# Side-chain replacements in a minibinder against antitermination protein Q

The starting design was a 68-residue minibinder that rested a helix, a loop and part of its sheet against a largely helical surface of antitermination protein Q. All structures and binding outcomes described here were computed by a predictive model, not measured.

Target sequence: MRDMQKVLDLWGGWAAADSSGIDYSHIAAGFKGLLPQGGKTRLCCTDDDALIIEGCLARLREKKPYEHSLLVAHYLYGISKRKIAKAQKKDEKLIRIEIQMAEGFIDGCLSMLDIRLDLDC

Starting design: QPLIVFDREYDLFAAGDDAPPIALRHVRKRLAREASANPGARVRFRGRFRYRNADGEPVEVTVDLESQ

Modelled complex:
């Protein structure tokens, strides 16, 4: 069983390390004032893993854009699920469920690809 | 000025028609990292990315860029 929190946390570190070519600024604007202080070094997945994960995230964005935005807010920008719920004026349990559903979507994509990620070693 | 060349092949079938922008981002990010690790060198990275287009057909996009 793959640890999807680990996968997306490592992807988030990778995505945050280079701002060129990645345009999630519209999501960051939706959580203005909630972003954690920058400057911390984060663990990153490999470029090859990120490539695969980015493809899966593109599928989630196409099918479930709100859930995609929650993954970006939490895993890329480091906003706690509690703070996301407050900002969205929603029950924290609902936000946790929606993030879990999004994680399951990415897990399903990875399972269908039948690919071993570098982070699995 | 030395030239460092990378030539890689990738499968991006999950990406569908989003594969070209993902491929471009990958190569640009890899170039920036390799150029930083090798000051004084030019870096060229050629990536051939296989994916499945909107019609379900297997196709390929090539991204071939140099640092500078």
């Amino acid at each position: 069983m793959r640890d999807m929190q680990k996968v997306l946390d490592l992807w988030g570190g990778w995505a945050a390390a280079d701002s060129s070519g990645i345009d999630y600024s519209h999501i960051a604007a939706g959580f203005k004032g909630l972003l954690p202080q920058g400057g911390k070094t984060r663990l990153c997945c490999t470029d090859d893993d990120a490539l695969i994960i980015e493809g899966c995230l593109a599928r989630l964005r196409e099918k479930k854009p709100y859930e995609h935005s929650l993954l970006v807010a939490h895993y890329l920008y480091g906003i706690s699920k509690r703070k996301i719920a407050k900002a969205q004026k929603k029950d924290e349990k609902l936000i946790r469920i929606e993030i879990q559903m999004a994680e399951g979507f990415i897990d399903g994509c990875l399972s269908m690809l039948d690919i071993r990620l570098d982070l699995d070693c | 000025q030395p030239l460092i060349v990378f030539d890689r092949e990738y499968d991006l079938f999950a990406a569908g028609d989003d594969a070209p922008p993902i491929a471009l981002r990958h190569v640009r990010k890899r170039l920036a990292r390799e150029a930083s690790a090798n000051p004084g060198a030019r870096v060229r990275f050629r990536g051939r990315f296989r994916y499945r287009n909107a019609d379900g057909e297997p196709v390929e996009v090539t991204v071939d860029l140099e640092s500078q």

The binder's strand residues Y10, L12 and F49 gathered around target L51. In the binder's loop, the backbone of A14 and A15 hydrogen-bonded to target R59. Along the binder's first helix, D18, R25 and R33 formed salt bridges with target R59, E54 and D47, respectively, while binder I22, H26, K29 and R30 filled out the contact face. Each new design was compared with the incumbent, the best design up to that point.

## K29H

Replacing binder K29 with histidine gave a design that ranked far worse than the start. The lysine had lain against target W14 and D18 and donated a hydrogen bond to the W14 backbone. The variant could not be placed reliably, perhaps because histidine was too short to reach that carbonyl.

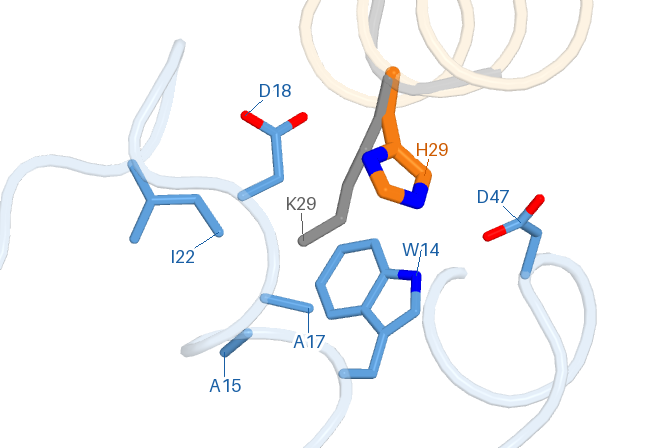
K29H laid onto the earlier pose, with the old side chain in gray, the new one in orange, and target residues including W14 and D18 in blue. Dashes in these pictures mark polar contacts in a single prediction; some don't hold up in repeat predictions, and the text doesn't count them.

## K29A

Alanine at the same helix position was strongly disfavored by the calculation. No dependable binding arrangement emerged. A methyl group offers neither lysine's amine nor its long hydrocarbon stem, so both the hydrogen bond and the packing at target W14 were probably forfeited.

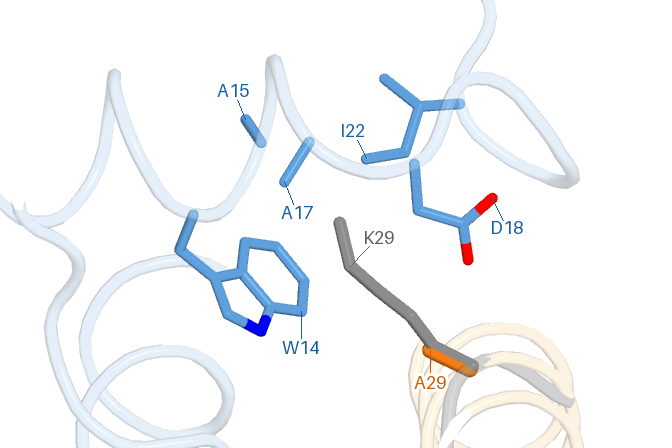
K29A superimposed on the earlier pose, near target W14, A15, A17 and D18.

## R25Y

The R25Y design was a much poorer predicted binder. From the binder's helix, R25 had touched target I22 and paired with target E54. Tyrosine cannot supply the positive charge for that salt bridge, which may explain why the model found no convincing placement.

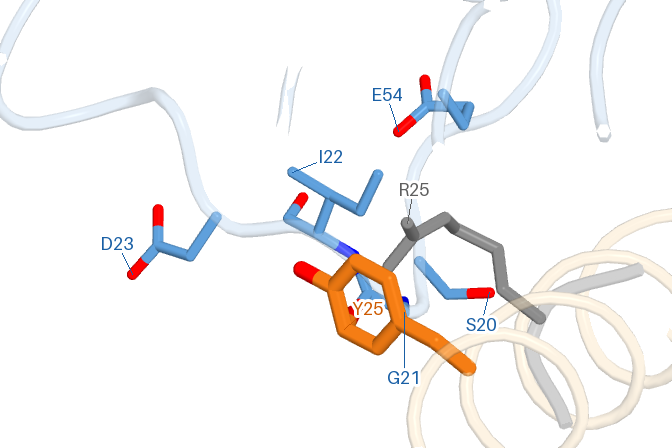
R25Y with target residues including I22, D23 and E54.

## Y10Q and K29Y

Together, Y10Q and K29Y made the design far less likely to bind, by the model. Glutamine replaced an aromatic strand residue that had covered target L51, and tyrosine removed the amine that had bonded to the backbone of target W14. The resulting complex was uncertain. The earlier losses at binder position 29 suggested that K29Y could have been enough, but neither replacement was tested alone.

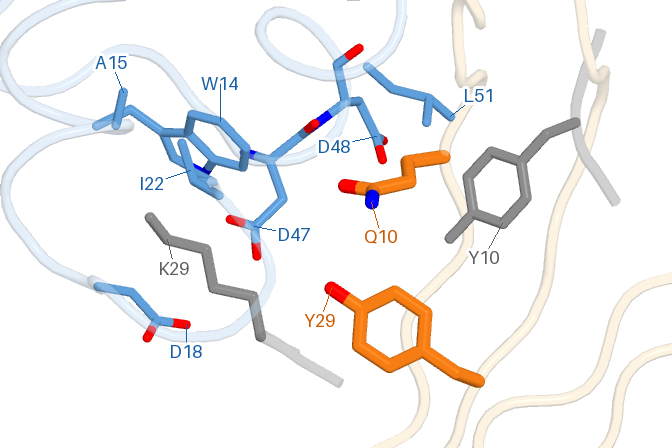
Y10Q and K29Y laid onto the earlier pose, with target W14, D18, D47 and L51.

## P21E

With P21E, the design ranked better and became the incumbent. Binder P21, in the first helix, had made no consistent contact with the target. The glutamate only grazed target R61, but binder D18 gained a salt bridge to that arginine. Added negative charge plausibly suited this basic patch, and removing proline may also have steadied the helix. E21 was carried forward.

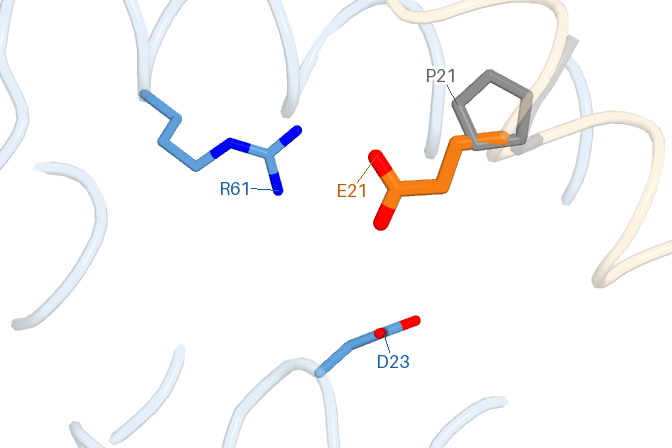
P21E beside target D23 and R61.

## K29L

On the new incumbent, K29L was expected to reduce affinity greatly. Leucine kept a hydrocarbon surface that might have met target W14, yet the model could not settle on a complex. Like alanine, histidine and tyrosine, leucine lacked an amine on a long, flexible arm, suggesting that lysine's bond to the target backbone was what mattered.

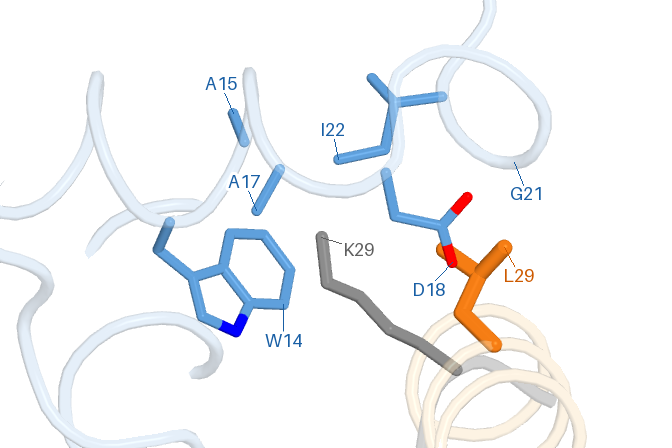
K29L among target W14, A15, A17, D18 and I22.

## A15I

The loop replacement A15I ranked far worse. In the incumbent, binder A15 had only brushed target G55, A58 and R59, and with isoleucine the binder's position became uncertain. Light contact need not mean spare room: a branched side chain may have crowded the target helix or distorted the loop.

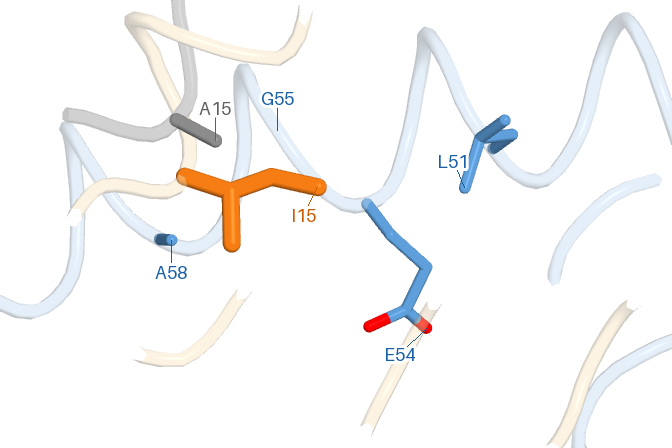
A15I with target L51, E54, G55 and A58.

## A15Y

Tyrosine in place of binder A15 also produced a much poorer predicted binder. No trustworthy pose replaced the alanine's light contact around target G55. Since both an aliphatic and an aromatic replacement lost ground, size was the simplest shared explanation.

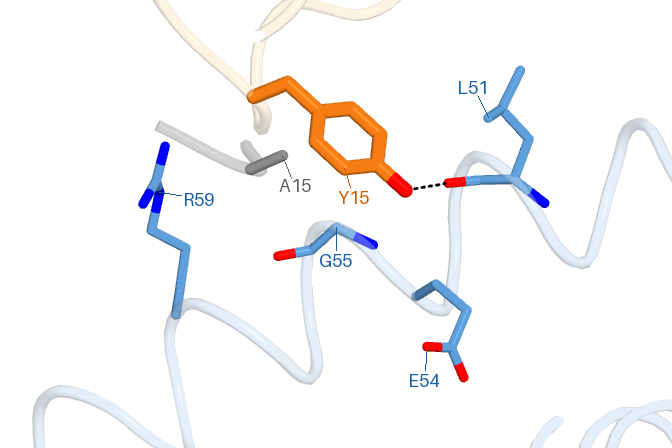
A15Y with target L51, E54, G55 and R59.

## F49W

F49W was disfavored by the calculation, though less severely than the replacements of A15. On the binder's second strand, tryptophan leaned on target L51 just as phenylalanine had, and binder K29 gained contact with target S20. These contacts did not explain the decline, and F49 was retained.

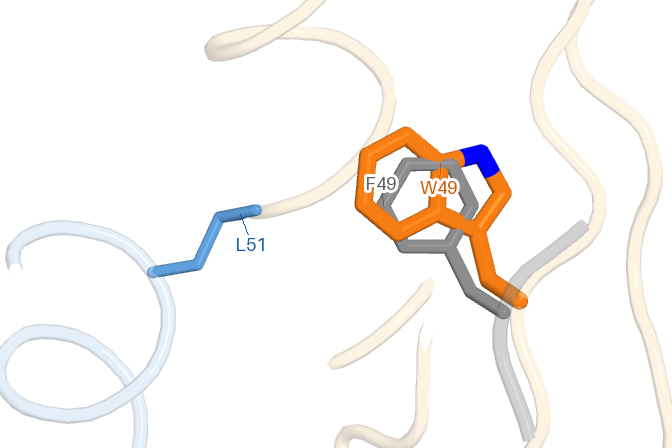
F49W next to target L51.

## A14G and F49K

A design combining A14G and F49K was far less likely to bind, by the model. Binder A14 had nestled against target C56 and L113, and binder F49 against target L51; the variant had no reliable placement. Glycine may have loosened the loop while removing a nonpolar contact, and lysine would have put a charge beside leucine. Their effects could not be separated.

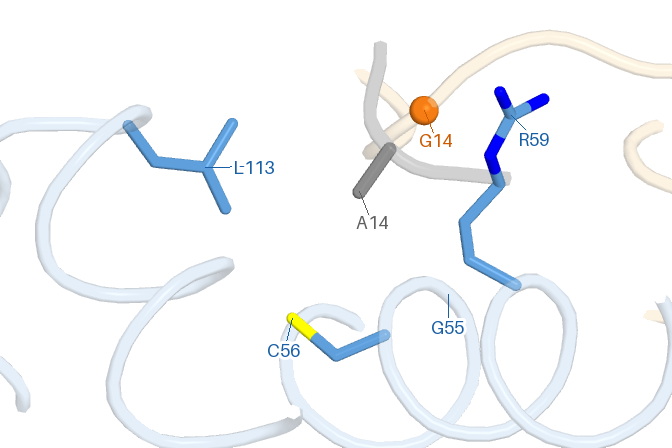
A14G overlaid on the earlier pose, with target G55, C56, R59 and L113.

## G16Q

G16Q was expected to reduce affinity sharply. The glycine, in the binder's loop, had made only glancing contact with target R59, and the glutamine variant could not be positioned with any certainty. Glycine permits backbone angles that other residues resist, so the replacement may have strained the loop, although the contacts alone did not establish a cause.

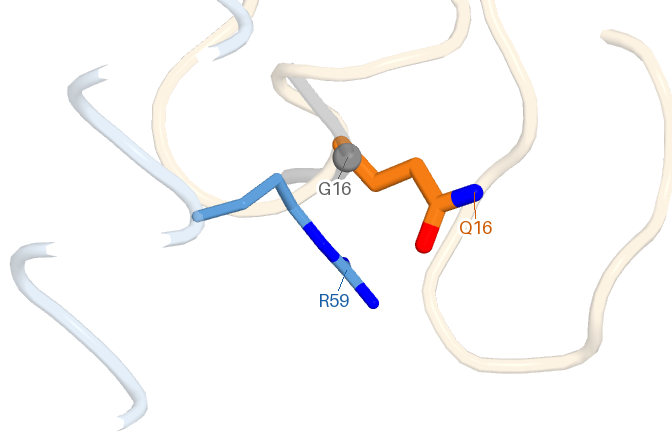
G16Q laid onto the earlier pose, beside target R59.

## I22V and H26R

The paired helix replacements I22V and H26R ranked far worse. Binder I22 had rested on target E54, and binder H26 on target D47 and L51. Valine shortened one packing group, while arginine, although complementary to aspartate, may have fitted poorly beside leucine. The complex was unresolved, and because the replacements came together, neither could be singled out.

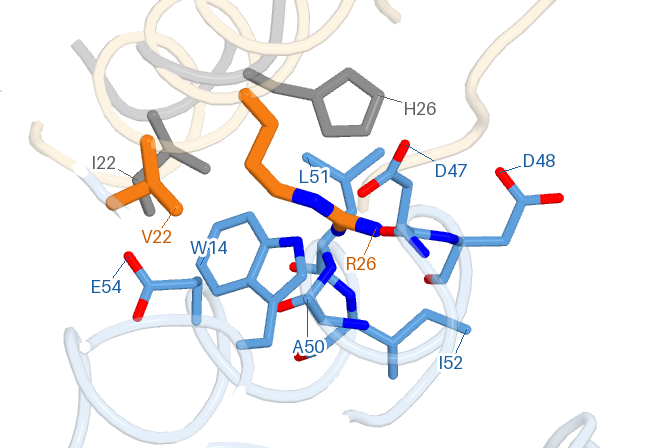
I22V and H26R laid onto the earlier pose, near target D47, L51 and E54.

## H26Y

H26Y was expected to enhance affinity greatly, and this design became the incumbent. Tyrosine preserved histidine's contacts with target D47 and L51, extended to target W14 and hydrogen-bonded to D47. A longer aromatic side chain with a polar tip apparently suited this mixture of nonpolar surface and carboxylate.

The surroundings shifted too. Binder R33 gained packing and a salt bridge with target D18, whereas binder R30 lost its bridge to target D47 and binder F49 left target L51. Y26 was carried forward with E21.

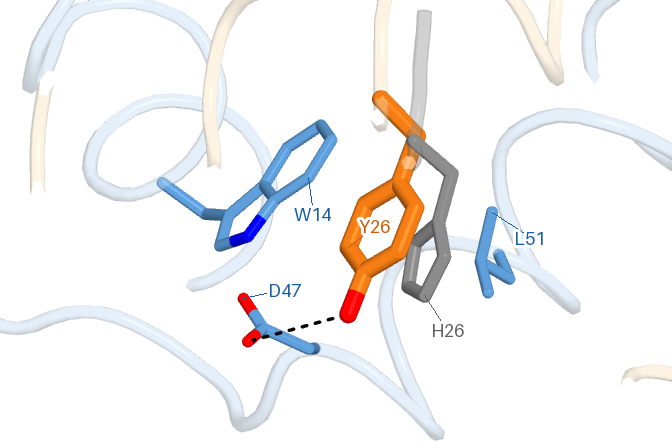
H26Y with target W14, D47 and L51.

## R33H

Against this incumbent, R33H made a much poorer predicted binder. The arginine in the binder's helix had bridged target D18 and D47, but histidine managed only a hydrogen bond to D47. Binder Y26 also lost target W14, and binder R25 lost target D23, although other contacts formed, including a hydrogen bond from Y26 to target D48. A short, mostly neutral ring presumably could not span the acidic pair.

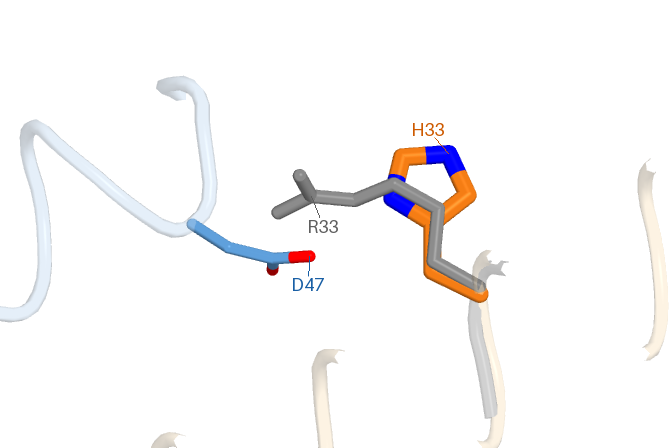
R33H beside target D47, with the old binder laid onto the new pose.

## A14P

Proline at binder position 14 was heavily disfavored by the calculation. Alanine had touched target G55 and hydrogen-bonded through its backbone to target R59. Proline contacted target G55 and L113 but lost that bond, and R59 also lost its hydrogen bond with binder A15 and its salt bridge with binder D18. Farther away, binder Y26 no longer bonded to target D47. The rigid ring probably reshaped the loop, at a cost that restored contacts from binder R30 and F49 did not repay.

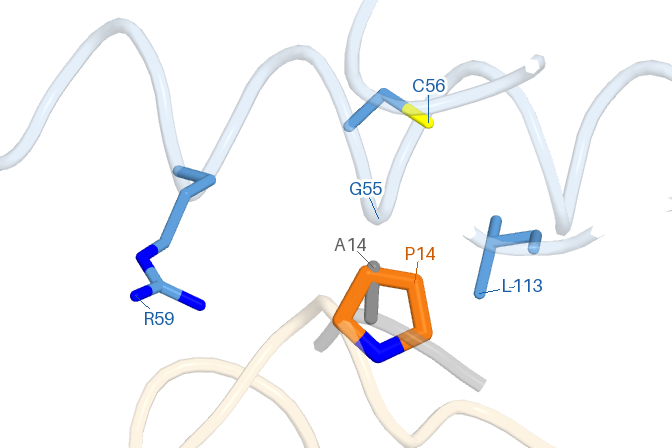
A14P with target G55, C56, R59 and L113.

## R25I

With R25I in its helix, the design was far less likely to bind, by the model. The incumbent's arginine had formed salt bridges with target D23 and E54, whereas isoleucine lay against target G21 and I22. Binder Y26 lost its contact with target W14 and its hydrogen bond to target D47, while it and binder R30 picked up target D48. As with R25Y, removing a positive charge from this acidic neighborhood was the likely cause.

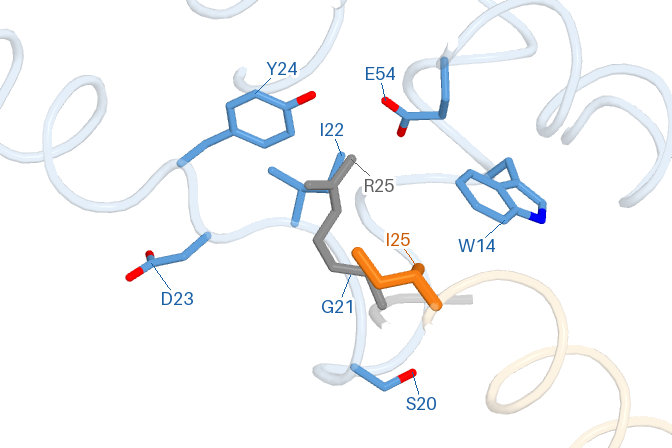
R25I among target G21, I22, D23 and E54.

## F13K and A14L

The adjacent loop replacements F13K and A14L together ranked better, giving a new incumbent. Binder F13 had touched target I52, L113 and I115, and lysine kept the latter two. Leucine retained alanine's contact with target G55 and its backbone hydrogen bond to target R59, and added packing against target C56, R59, C109 and L113. Elsewhere, binder R25 lost its salt bridge to target D23. Leucine may have filled a nonpolar hollow without disturbing the backbone as glycine or proline could, but neither replacement was tried alone, so the gain belonged to the pair.

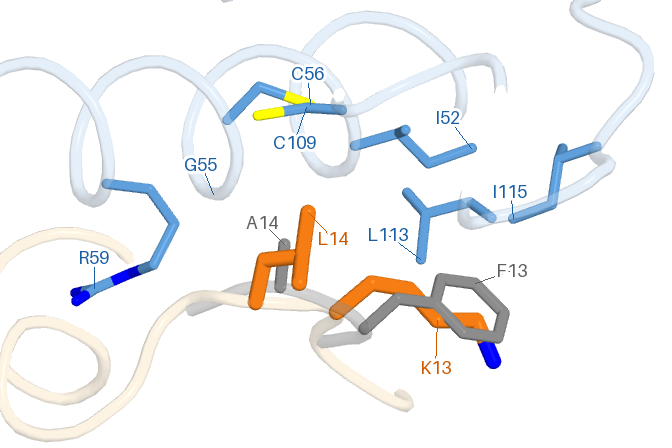
F13K and A14L with target I52, G55, C56, R59, C109, L113 and I115.

## The design with F13K, A14L, P21E and H26Y

The best design overall carried F13K, A14L, P21E and H26Y. It ranked far better than the start, and its interface was predicted with confidence.

Final design: QPLIVFDREYDLKLAGDDAPEIALRYVRKRLAREASANPGARVRFRGRFRYRNADGEPVEVTVDLESQ

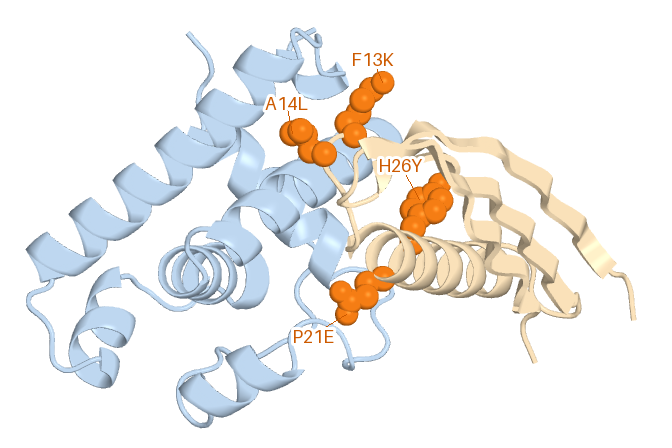
The whole final complex, with the target in pale blue, the binder in pale orange, and the side chains that differ from the start as orange spheres.

## What the target wants from a binder

The predictions favored a binder helix with charges complementary to the target's. At one end, binder D18 and E21 faced the basic patch of target R59 and R61. Farther along, binder R25 paired with target E54, binder R30 with target D47, and binder R33 with target D18 and D47. Between them, binder I22 lay against target E54, and tyrosine was favored at position 26, where it covered target W14 and L51 and bonded to D47. Lysine was preferred at binder position 29, reaching the backbone of target W14, A15 and A17.

Beside the helix, binder Y10 and L12 supplied nonpolar cover for target L51. The favored loop combined K13 and L14 against the nonpolar patch around target L113, kept small residues at positions 15 and 16, and offered its backbone to target R59. The calculation argued against neutral replacements at binder positions 25, 29 and 33, proline at 14, larger side chains at 15 or 16, and tryptophan at 49.